# A minibinder at the loops of a carboxypeptidase-like regulatory domain

The surface covered by this binder was built mainly from two stretches of the target. One was a loop flanked by strands bearing acidic side chains, and the other ran from a helix into a loop presenting leucine, proline, histidine and glutamate. The target was a carboxypeptidase-like regulatory domain-containing protein from Alphaproteobacteria, possibly just one domain of it.

Target sequence: MNRSNRPNGARLALALLAAATLSGCNDMADMVIFSELHGQVLSGGAPVAGASVERSWDWGLTDEKGKDSTTTDAQGNFRLPAVSRRGGLRAWLPHEPFVEQTIRVTHAGQTVDVWMLDKRNYRAGGELGAGKQASALAVTVILDAPIAHNGPVYGRATISPLGETGKAQP

The starting design, a helical minibinder of 66 residues: DEDALERVYRFILLSMRLFRALYGPNPRAYRSMVLYFVRKGELPSDPEFVERFLRRLIEEVEREAR

This is the structural model for those sequences.
Amino acid sequence: MNRSNRPNGARLALALLAAATLSGCNDMADMVIFSELHGQVLSGGAPVAGASVERSWDWGLTDEKGKDSTTTDAQGNFRLPAVSRRGGLRAWLPHEPFVEQTIRVTHAGQTVDVWMLDKRNYRAGGELGAGKQASALAVTVILDAPIAHNGPVYGRATISPLGETGKAQP
Amino acid sequence: DEDALERVYRFILLSMRLFRALYGPNPRAYRSMVLYFVRKGELPSDPEFVERFLRRLIEEVEREAR
């Protein structure tokens, strides 16, 4: 039986201090749990105005379940801001990132799932996958398309990089 | 090997203790900490092993919190 399985207070305090200093600053490692979206909703090749776009997330690290929504304009366009959280100490603790992402579109009394994605990182634009960078995502939703795997998105949406990138290529 | 496995166990236990102290208990967070090391190849990926390993960690963290 060894006593080392219970660290003394000085060592715990040093570990916490080391983690804080390695974080570097108050805003190090902002955790993007859902990237900024600039999208358009289409059906039958035409823009869908006045559609409700509801975004939801379920963040495993925190059990945060949240949502926001917007409405498409006359050209079927919509925007949703990035959902970000301060990392703090938890950005330091090794863990497998997992954010369940869903988007539903409601138009003419019909609600359809257009986006189901498990985000496995906290990078802006990280829904695109490894080796791709973007500050935001361009989204095309085709309401009358069948549900499919459209790259990383399972649903009726495709995504591509938008904004400042180092390796953003379609 | 048993020494490497014990070091990973103790590191995750420390991580869980720190997380619990700052943010409260969260079994999904704890699981993600174990899964990180599974993905890195530092723990076996066998689901039964992962569940036993995680259960032992949770029991130890919760026993100490009493």

All structures and outcomes here came from computation, and none was measured in an experiment. Each candidate was made from the incumbent, the best design up to that point, and its mutations were carried forward only if it took over that role. Target residues are labelled as such, and all others belong to the binder.

## The aromatic face and the turn between helices 1 and 2

Engineered into the starting design, F19->Y, Y23->F and F37->Y were predicted to tighten binding. In helix 1, F19 had rested against target L61 and L93. Y19 kept the latter contact, added one with target R90 and hydrogen-bonded to the backbone of target L61, presumably through its new hydroxyl. F23 lay against target R90 just as the tyrosine had. In helix 2, Y37 only grazed target P94, which also lost its contact with binder F11. The new hydrogen bond was a plausible source of the gain, although no mutation was tested alone. This candidate became the incumbent.

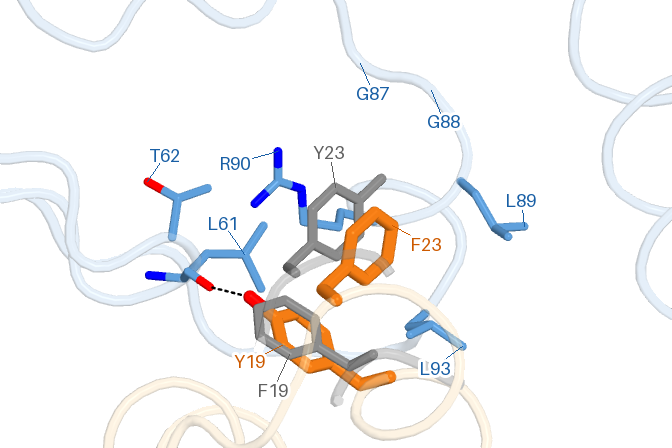
F19->Y and Y23->F near target L61, R90 and L93, with old side chains in gray, new ones in orange and target residues in blue. Here and below, any dashes link polar atoms that lie close in one sampled model; the text goes by what most predictions agree on, which may be fewer bonds.

The variant with A29->F and Y36->N was expected to show far weaker binding than the incumbent. The small A29 had fitted against target L61, while the Y36 ring covered target P94 and H95. The candidate could not be placed reliably on the target, so crowding at 29 and a loss of ring packing at 36 were only inferences.

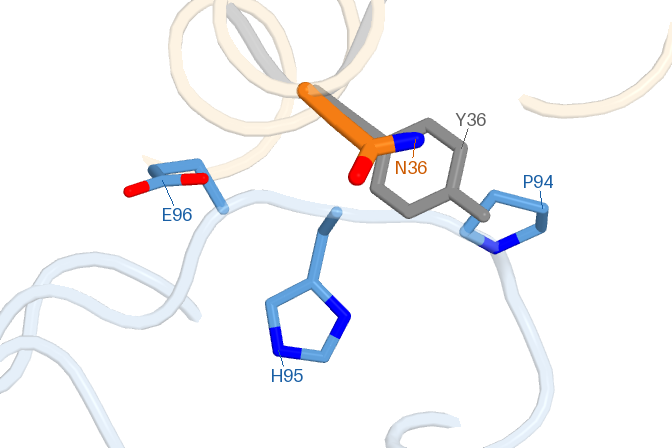
Y36->N laid onto the earlier design's pose, beside target P94, H95 and E96.

The binder bearing N26->K and R28->H was modelled as engaging the target far less tightly than the incumbent did. N26, in the connecting loop, had hydrogen-bonded to the backbone of target L61, whereas K26 merely brushed that region. R28, early in helix 2, had formed salt bridges with target D58, D63 and E100, despite the like charge of target K65 nearby. H28 still touched target G60 and hydrogen-bonded to target D63, but a shorter, mostly neutral side chain probably suited this acidic cluster poorly. New contacts from Y19 to target L61 and R90 did not compensate.

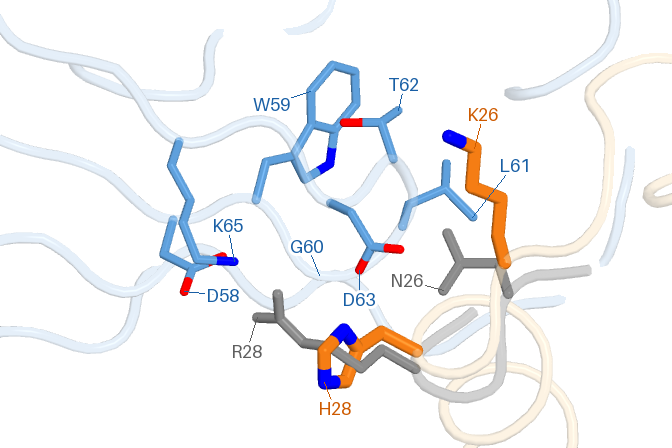
R28->H and N26->K with target D58, G60, L61 and D63.

Relative to the incumbent, L18->I, R28->Y and R39->Y seemed in the prediction to strongly disfavor complex formation. L18, in helix 1, had only skimmed target L93, but R28 had paired with the acidic cluster and R39, in helix 2, with target E96. No dependable complex emerged. Tyrosine cannot replace an arginine's charge, so lost salt bridges were a reasonable suspect.

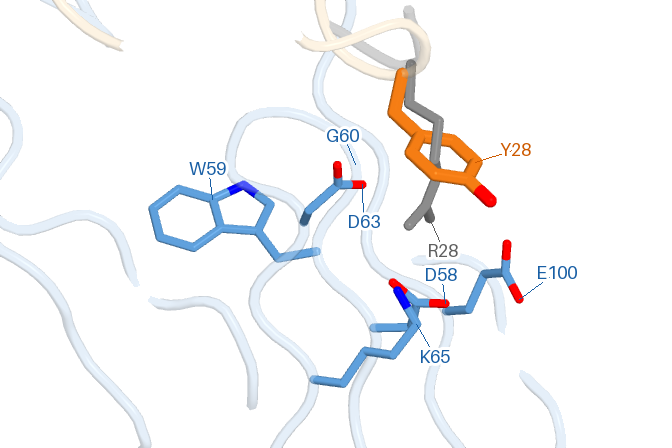
R28->Y laid onto the earlier design's pose, among target D58, D63, K65 and E100.

With N26->Y and Y36->P, the design's predicted binding ranked far below the incumbent's. Its position on the target was left uncertain. A bulky ring at 26 may have been unable to reproduce the asparagine's bond to the backbone of target L61. Proline at 36 removed the ring that had covered target P94 and H95 and, lacking a backbone NH, may also have distorted helix 2.

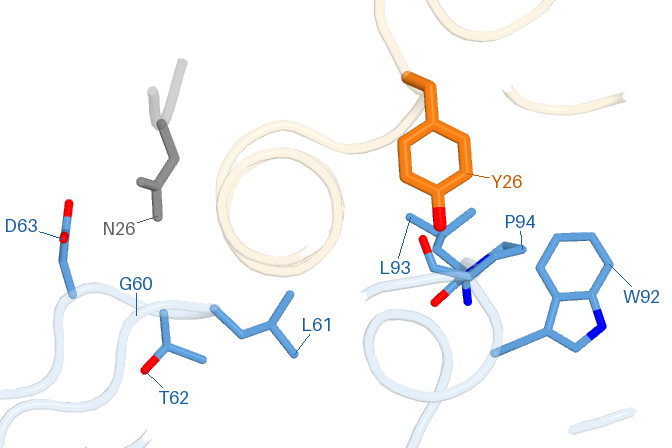
N26->Y laid onto the earlier design's pose, near target L61, T62 and D63.

## The helices facing target R90 through E96

Introduced into the incumbent, F23->D, M33->Q and L35->E loosened the computed binding. D23 traded ring packing for a salt bridge with target R90 and also touched target T62. In helix 2, Q33 stayed at the fringe of target P94 and H95, and E35 kept the leucine's contact with target E96, now setting acid against acid. The binder shifted, and although L18 and Y19 found new contacts, Y19 lost its bond to the backbone of target L61 and R28 its bridge to target E100. The new charge pair apparently did not cover those costs.

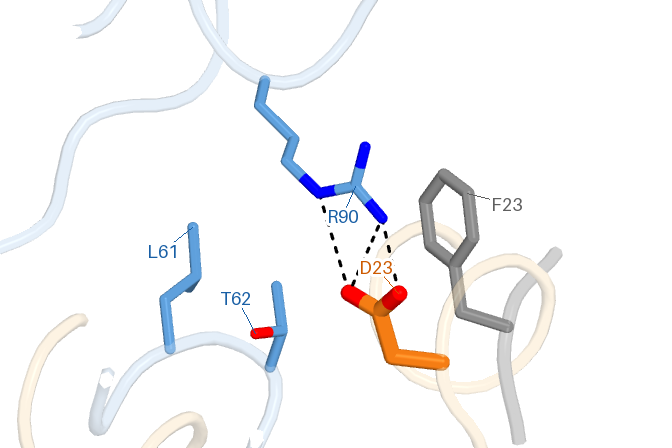
F23->D with target L61, T62 and R90.

The variant with L18->Q and F23->R was predicted to bind much more weakly than the incumbent. It gave no trustworthy arrangement to inspect. Both mutations made hydrophobic positions on helix 1 polar, and arginine at 23 could have been repelled by target R90, where the phenyl ring had rested.

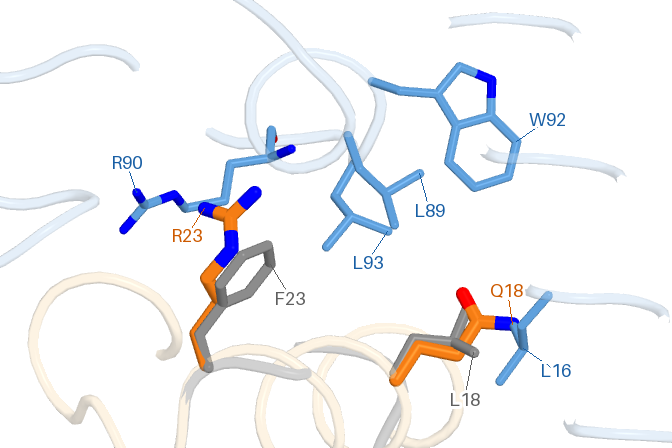
L18->Q and F23->R laid onto the earlier design's pose, near target L89, R90 and L93.

The binder bearing M33->K and Y36->F was expected to hold the target far less tightly than the incumbent did. M33 had sat loosely beside target L93, P94 and H95, with Y36 against the last two. The new contacts could not be established. Lysine may have brought a charge into a largely nonpolar seam, but this candidate alone could not separate that from the loss of the hydroxyl at 36.

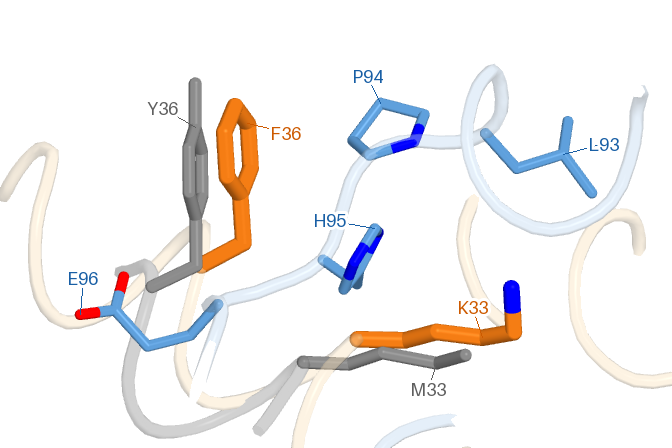
Y36->F and M33->K beside target L93, P94, H95 and E96.

Compared with the incumbent, Y19->F, F23->Q and S32->D were computed to heavily disfavor the complex. They removed the hydroxyl at 19 and the ring that had met target R90. They also put an acid at 32 in helix 2, whose backbone had hydrogen-bonded to the backbone of target E96, itself acidic. Any of these could have mattered, and the modelled placement was too uncertain to decide.

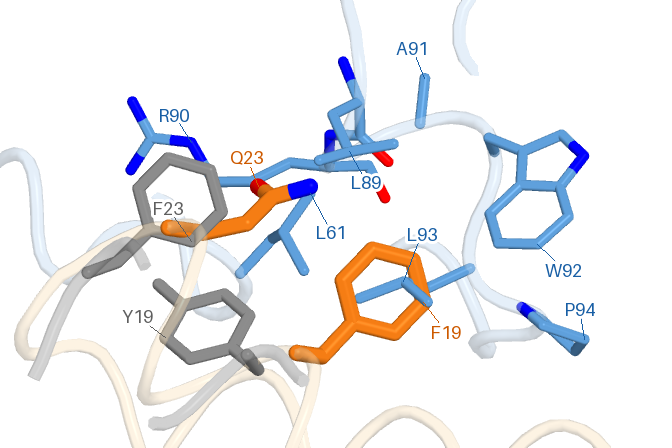
Y19->F and F23->Q laid onto the earlier design's pose, near target L61, R90 and L93.

With M33->L and Y37->Q, the candidate fell far below the incumbent as a predicted binder. L33 settled against target H95, while Q37 gave up the tyrosine's faint contact with target P94. Elsewhere, F11 regained target P94 and R28 lost its packing with target G60. These modest changes did not explain so large a drop.

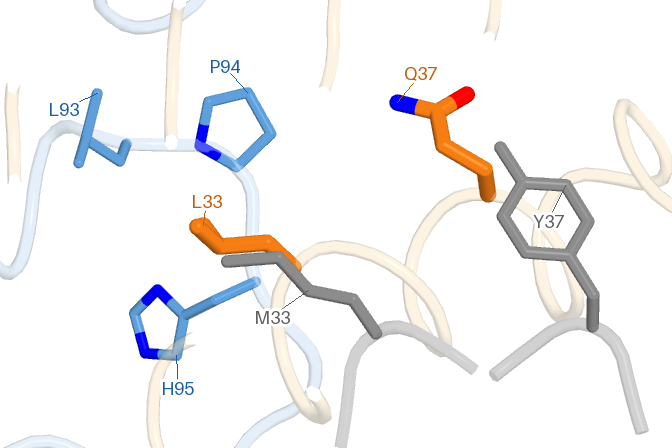
M33->L and Y37->Q with target L93, P94 and H95.

Built into the incumbent, L18->F, F23->L and N26->Y were predicted to loosen binding greatly. No reliable binding geometry was found. Tyrosine at 26 had now appeared in two badly ranked candidates, consistent with the backbone of target L61 preferring a compact polar partner. Still, extra bulk near target L93 or the loss of the ring against target R90 could have contributed.

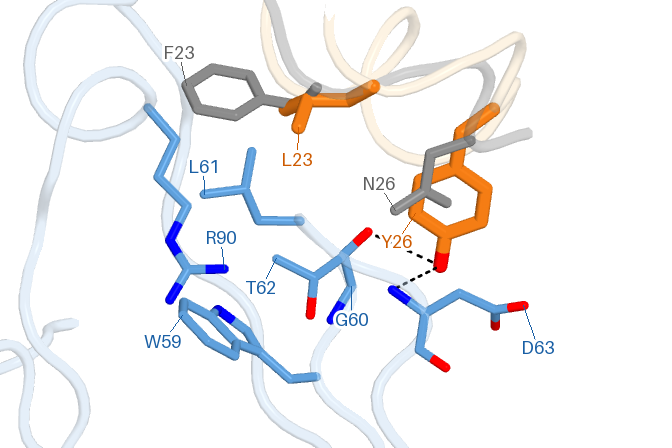
N26->Y and F23->L near target L61, T62, D63 and R90.

The variant with L18->F, F23->I and R28->A was expected to show much weaker binding than the incumbent. It too could not be positioned with confidence. Alanine had neither the reach nor the charge to bridge target D58, D63 and E100, and isoleucine offered target R90 no flat face. The part played by F18 was unclear.

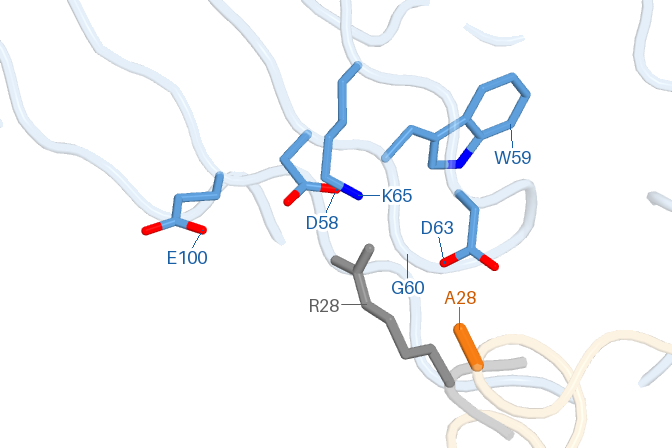
R28->A with target D58, D63, K65 and E100.

## Helix 2 and its neighbors on the target

The binder bearing M33->F and K40->R was modelled as engaging the target more tightly than the incumbent did. Where methionine had made only glancing contacts, F33 sat against target L93 and H95. Neither lysine nor arginine at 40, further along helix 2, held a lasting contact with the target. A broad, rigid ring filling the seam was therefore the likelier explanation, though the mutations were not separated. This candidate became the incumbent, adding both to the three already kept.

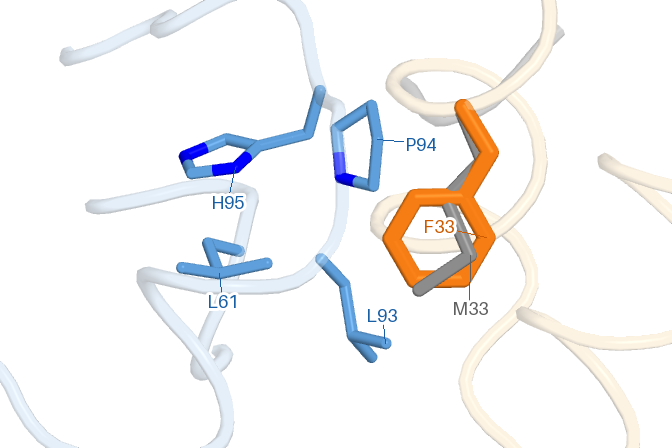
M33->F among target L61, L93, P94 and H95.

Relative to the new incumbent, R28->K, S32->G and F33->M seemed to strongly disfavor the modelled complex. K28 still bridged target D58 and D63 but no longer target E100, suggesting that arginine's wide guanidinium group offered something beyond charge. G32 preserved the backbone bond to target E96, although glycine tends to destabilize helices. M33 contacted target L93 but lost target H95. The decline could not be assigned to any one change.

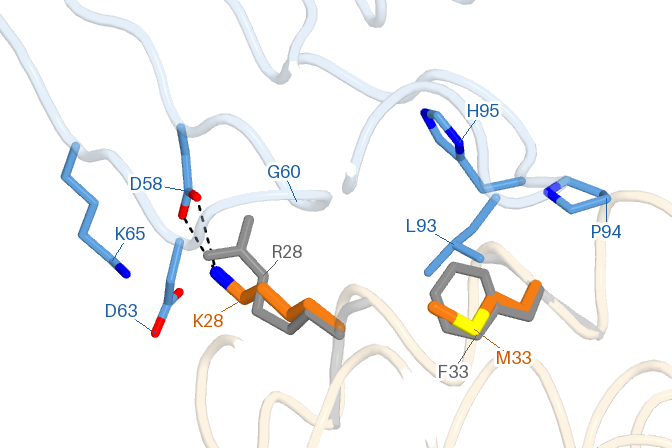
R28->K and F33->M near target D58, D63, L93 and H95, with the old binder laid onto the new pose.

## The binder's ends and the rim of the site

With D3->E and R66->Q, the design ranked alongside the incumbent in predicted binding. Position 3, early in helix 1, and position 66, at the C-terminus, made no persistent contact with the target before or after, which fitted the lack of effect. Neither mutation was kept.

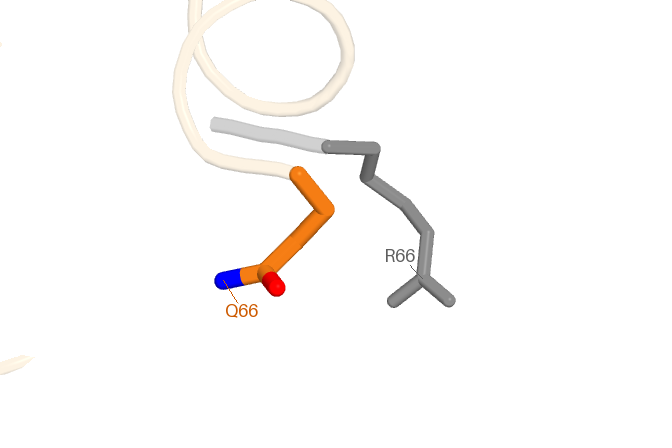
R66->Q, with no target residue close enough to be drawn.

Engineered into the incumbent, N26->Q and R39->N were predicted to loosen binding. In this incumbent, N26 hydrogen-bonded both to the backbone of target L61 and to target D63. Glutamine, just one methylene longer, made neither bond. N39 replaced the salt bridge to target E96 with a hydrogen bond, while R40 took up a bridge to that glutamate and Y19 gained contact with target L61. With the charge pair replaced, the lost bonds at 26 looked the more probable cause.

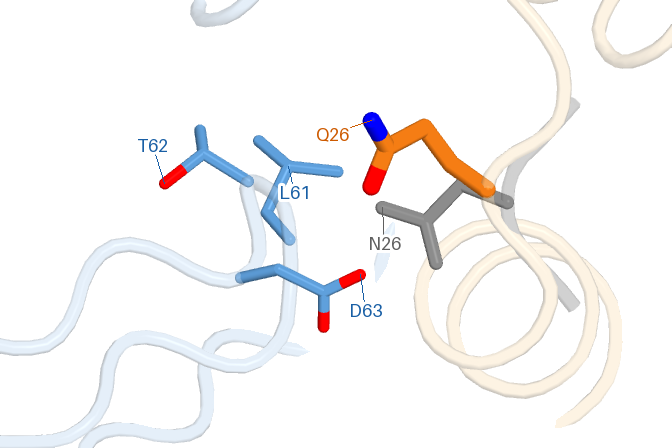
N26->Q beside target L61, T62 and D63, with the old binder laid onto the new pose.

The variant with L18->F and R39->M was expected to show binding on par with the incumbent. F18 lay against target L89 and L93, where leucine had hardly reached. M39 stayed in contact with target E96 but had no charge for a salt bridge. A gain may have offset a loss, or both may have been minor. Either way, F18 now seemed a less likely cause of the earlier large drops, though those arose in a different background. The incumbent stayed.

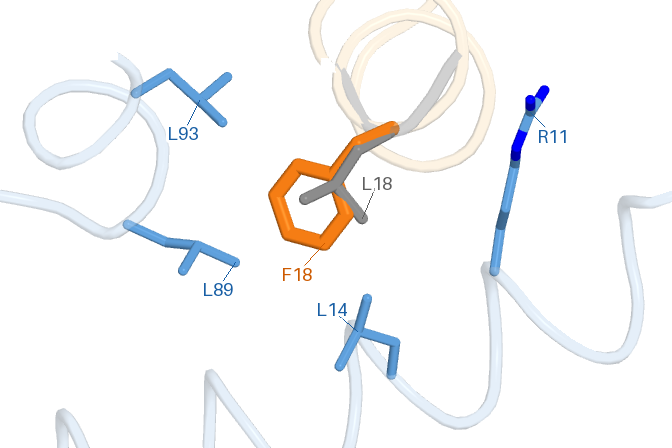
L18->F near target L89 and L93, with the old binder laid onto the new pose.

The binder bearing D3->E and Y36->F was computed to engage the target about as tightly as the incumbent did. E3 made no stable target contact, and F36 covered target P94 and H95 as tyrosine had, so the hydroxyl appeared dispensable here. That cast suspicion on the lysine in the earlier pairing of M33->K with Y36->F. These mutations were not carried forward.

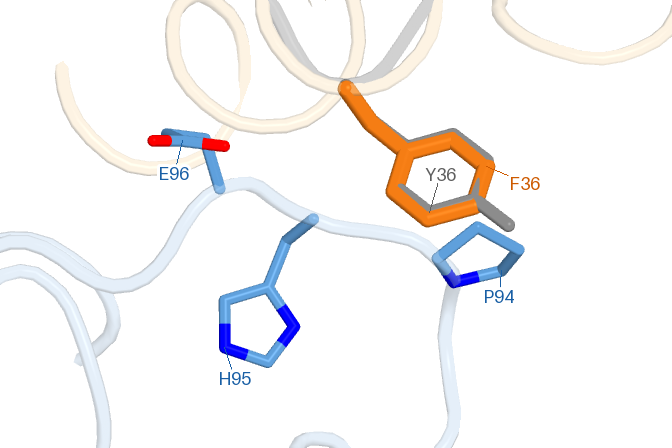
Y36->F beside target P94, H95 and E96, with the old binder laid onto the new pose.

## The interface as a whole

The best design overall carried F19->Y, Y23->F, M33->F, F37->Y and K40->R. It was predicted to bind better than the starting design, and its interface was modelled with confidence.

Final sequence: DEDALERVYRFILLSMRLYRALFGPNPRAYRSFVLYYVRRGELPSDPEFVERFLRRLIEEVEREAR

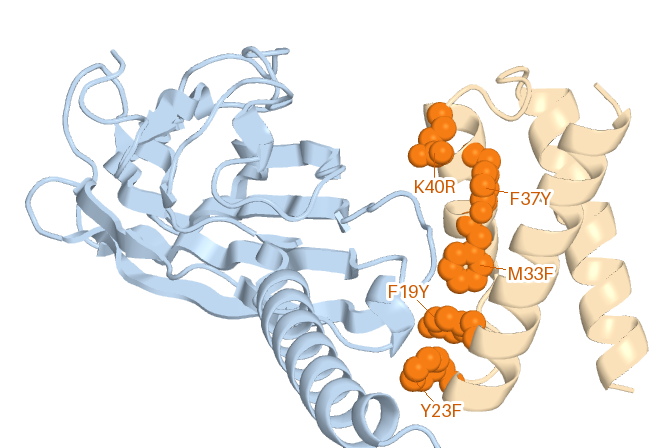
The whole final complex, with the target in pale blue, the binder in pale orange and side chains that differ from the start as orange spheres.

Because every candidate combined mutations, the preferences at single positions remained inferences. On the polar side of the site, the predictions favored arginine at 28 to span target D58, D63 and E100, and a short amide, asparagine, at 26 to bond with the target loop. They also favored keeping the small A29 against target L61 and S32 beside the backbone of target E96.

Elsewhere they favored aromatic rings: tyrosine at 19 to reach the backbone of target L61, phenylalanine at 23 against target R90, phenylalanine at 33 against target L93 and H95, and either ring at 36 over target P94 and H95. The chain ends tolerated change, as did the pairing of F18 with M39. The predictions went against candidates that replaced N26 or R28, removed the ring at 23 or 36, made position 33 polar, or placed an acid next to target E96.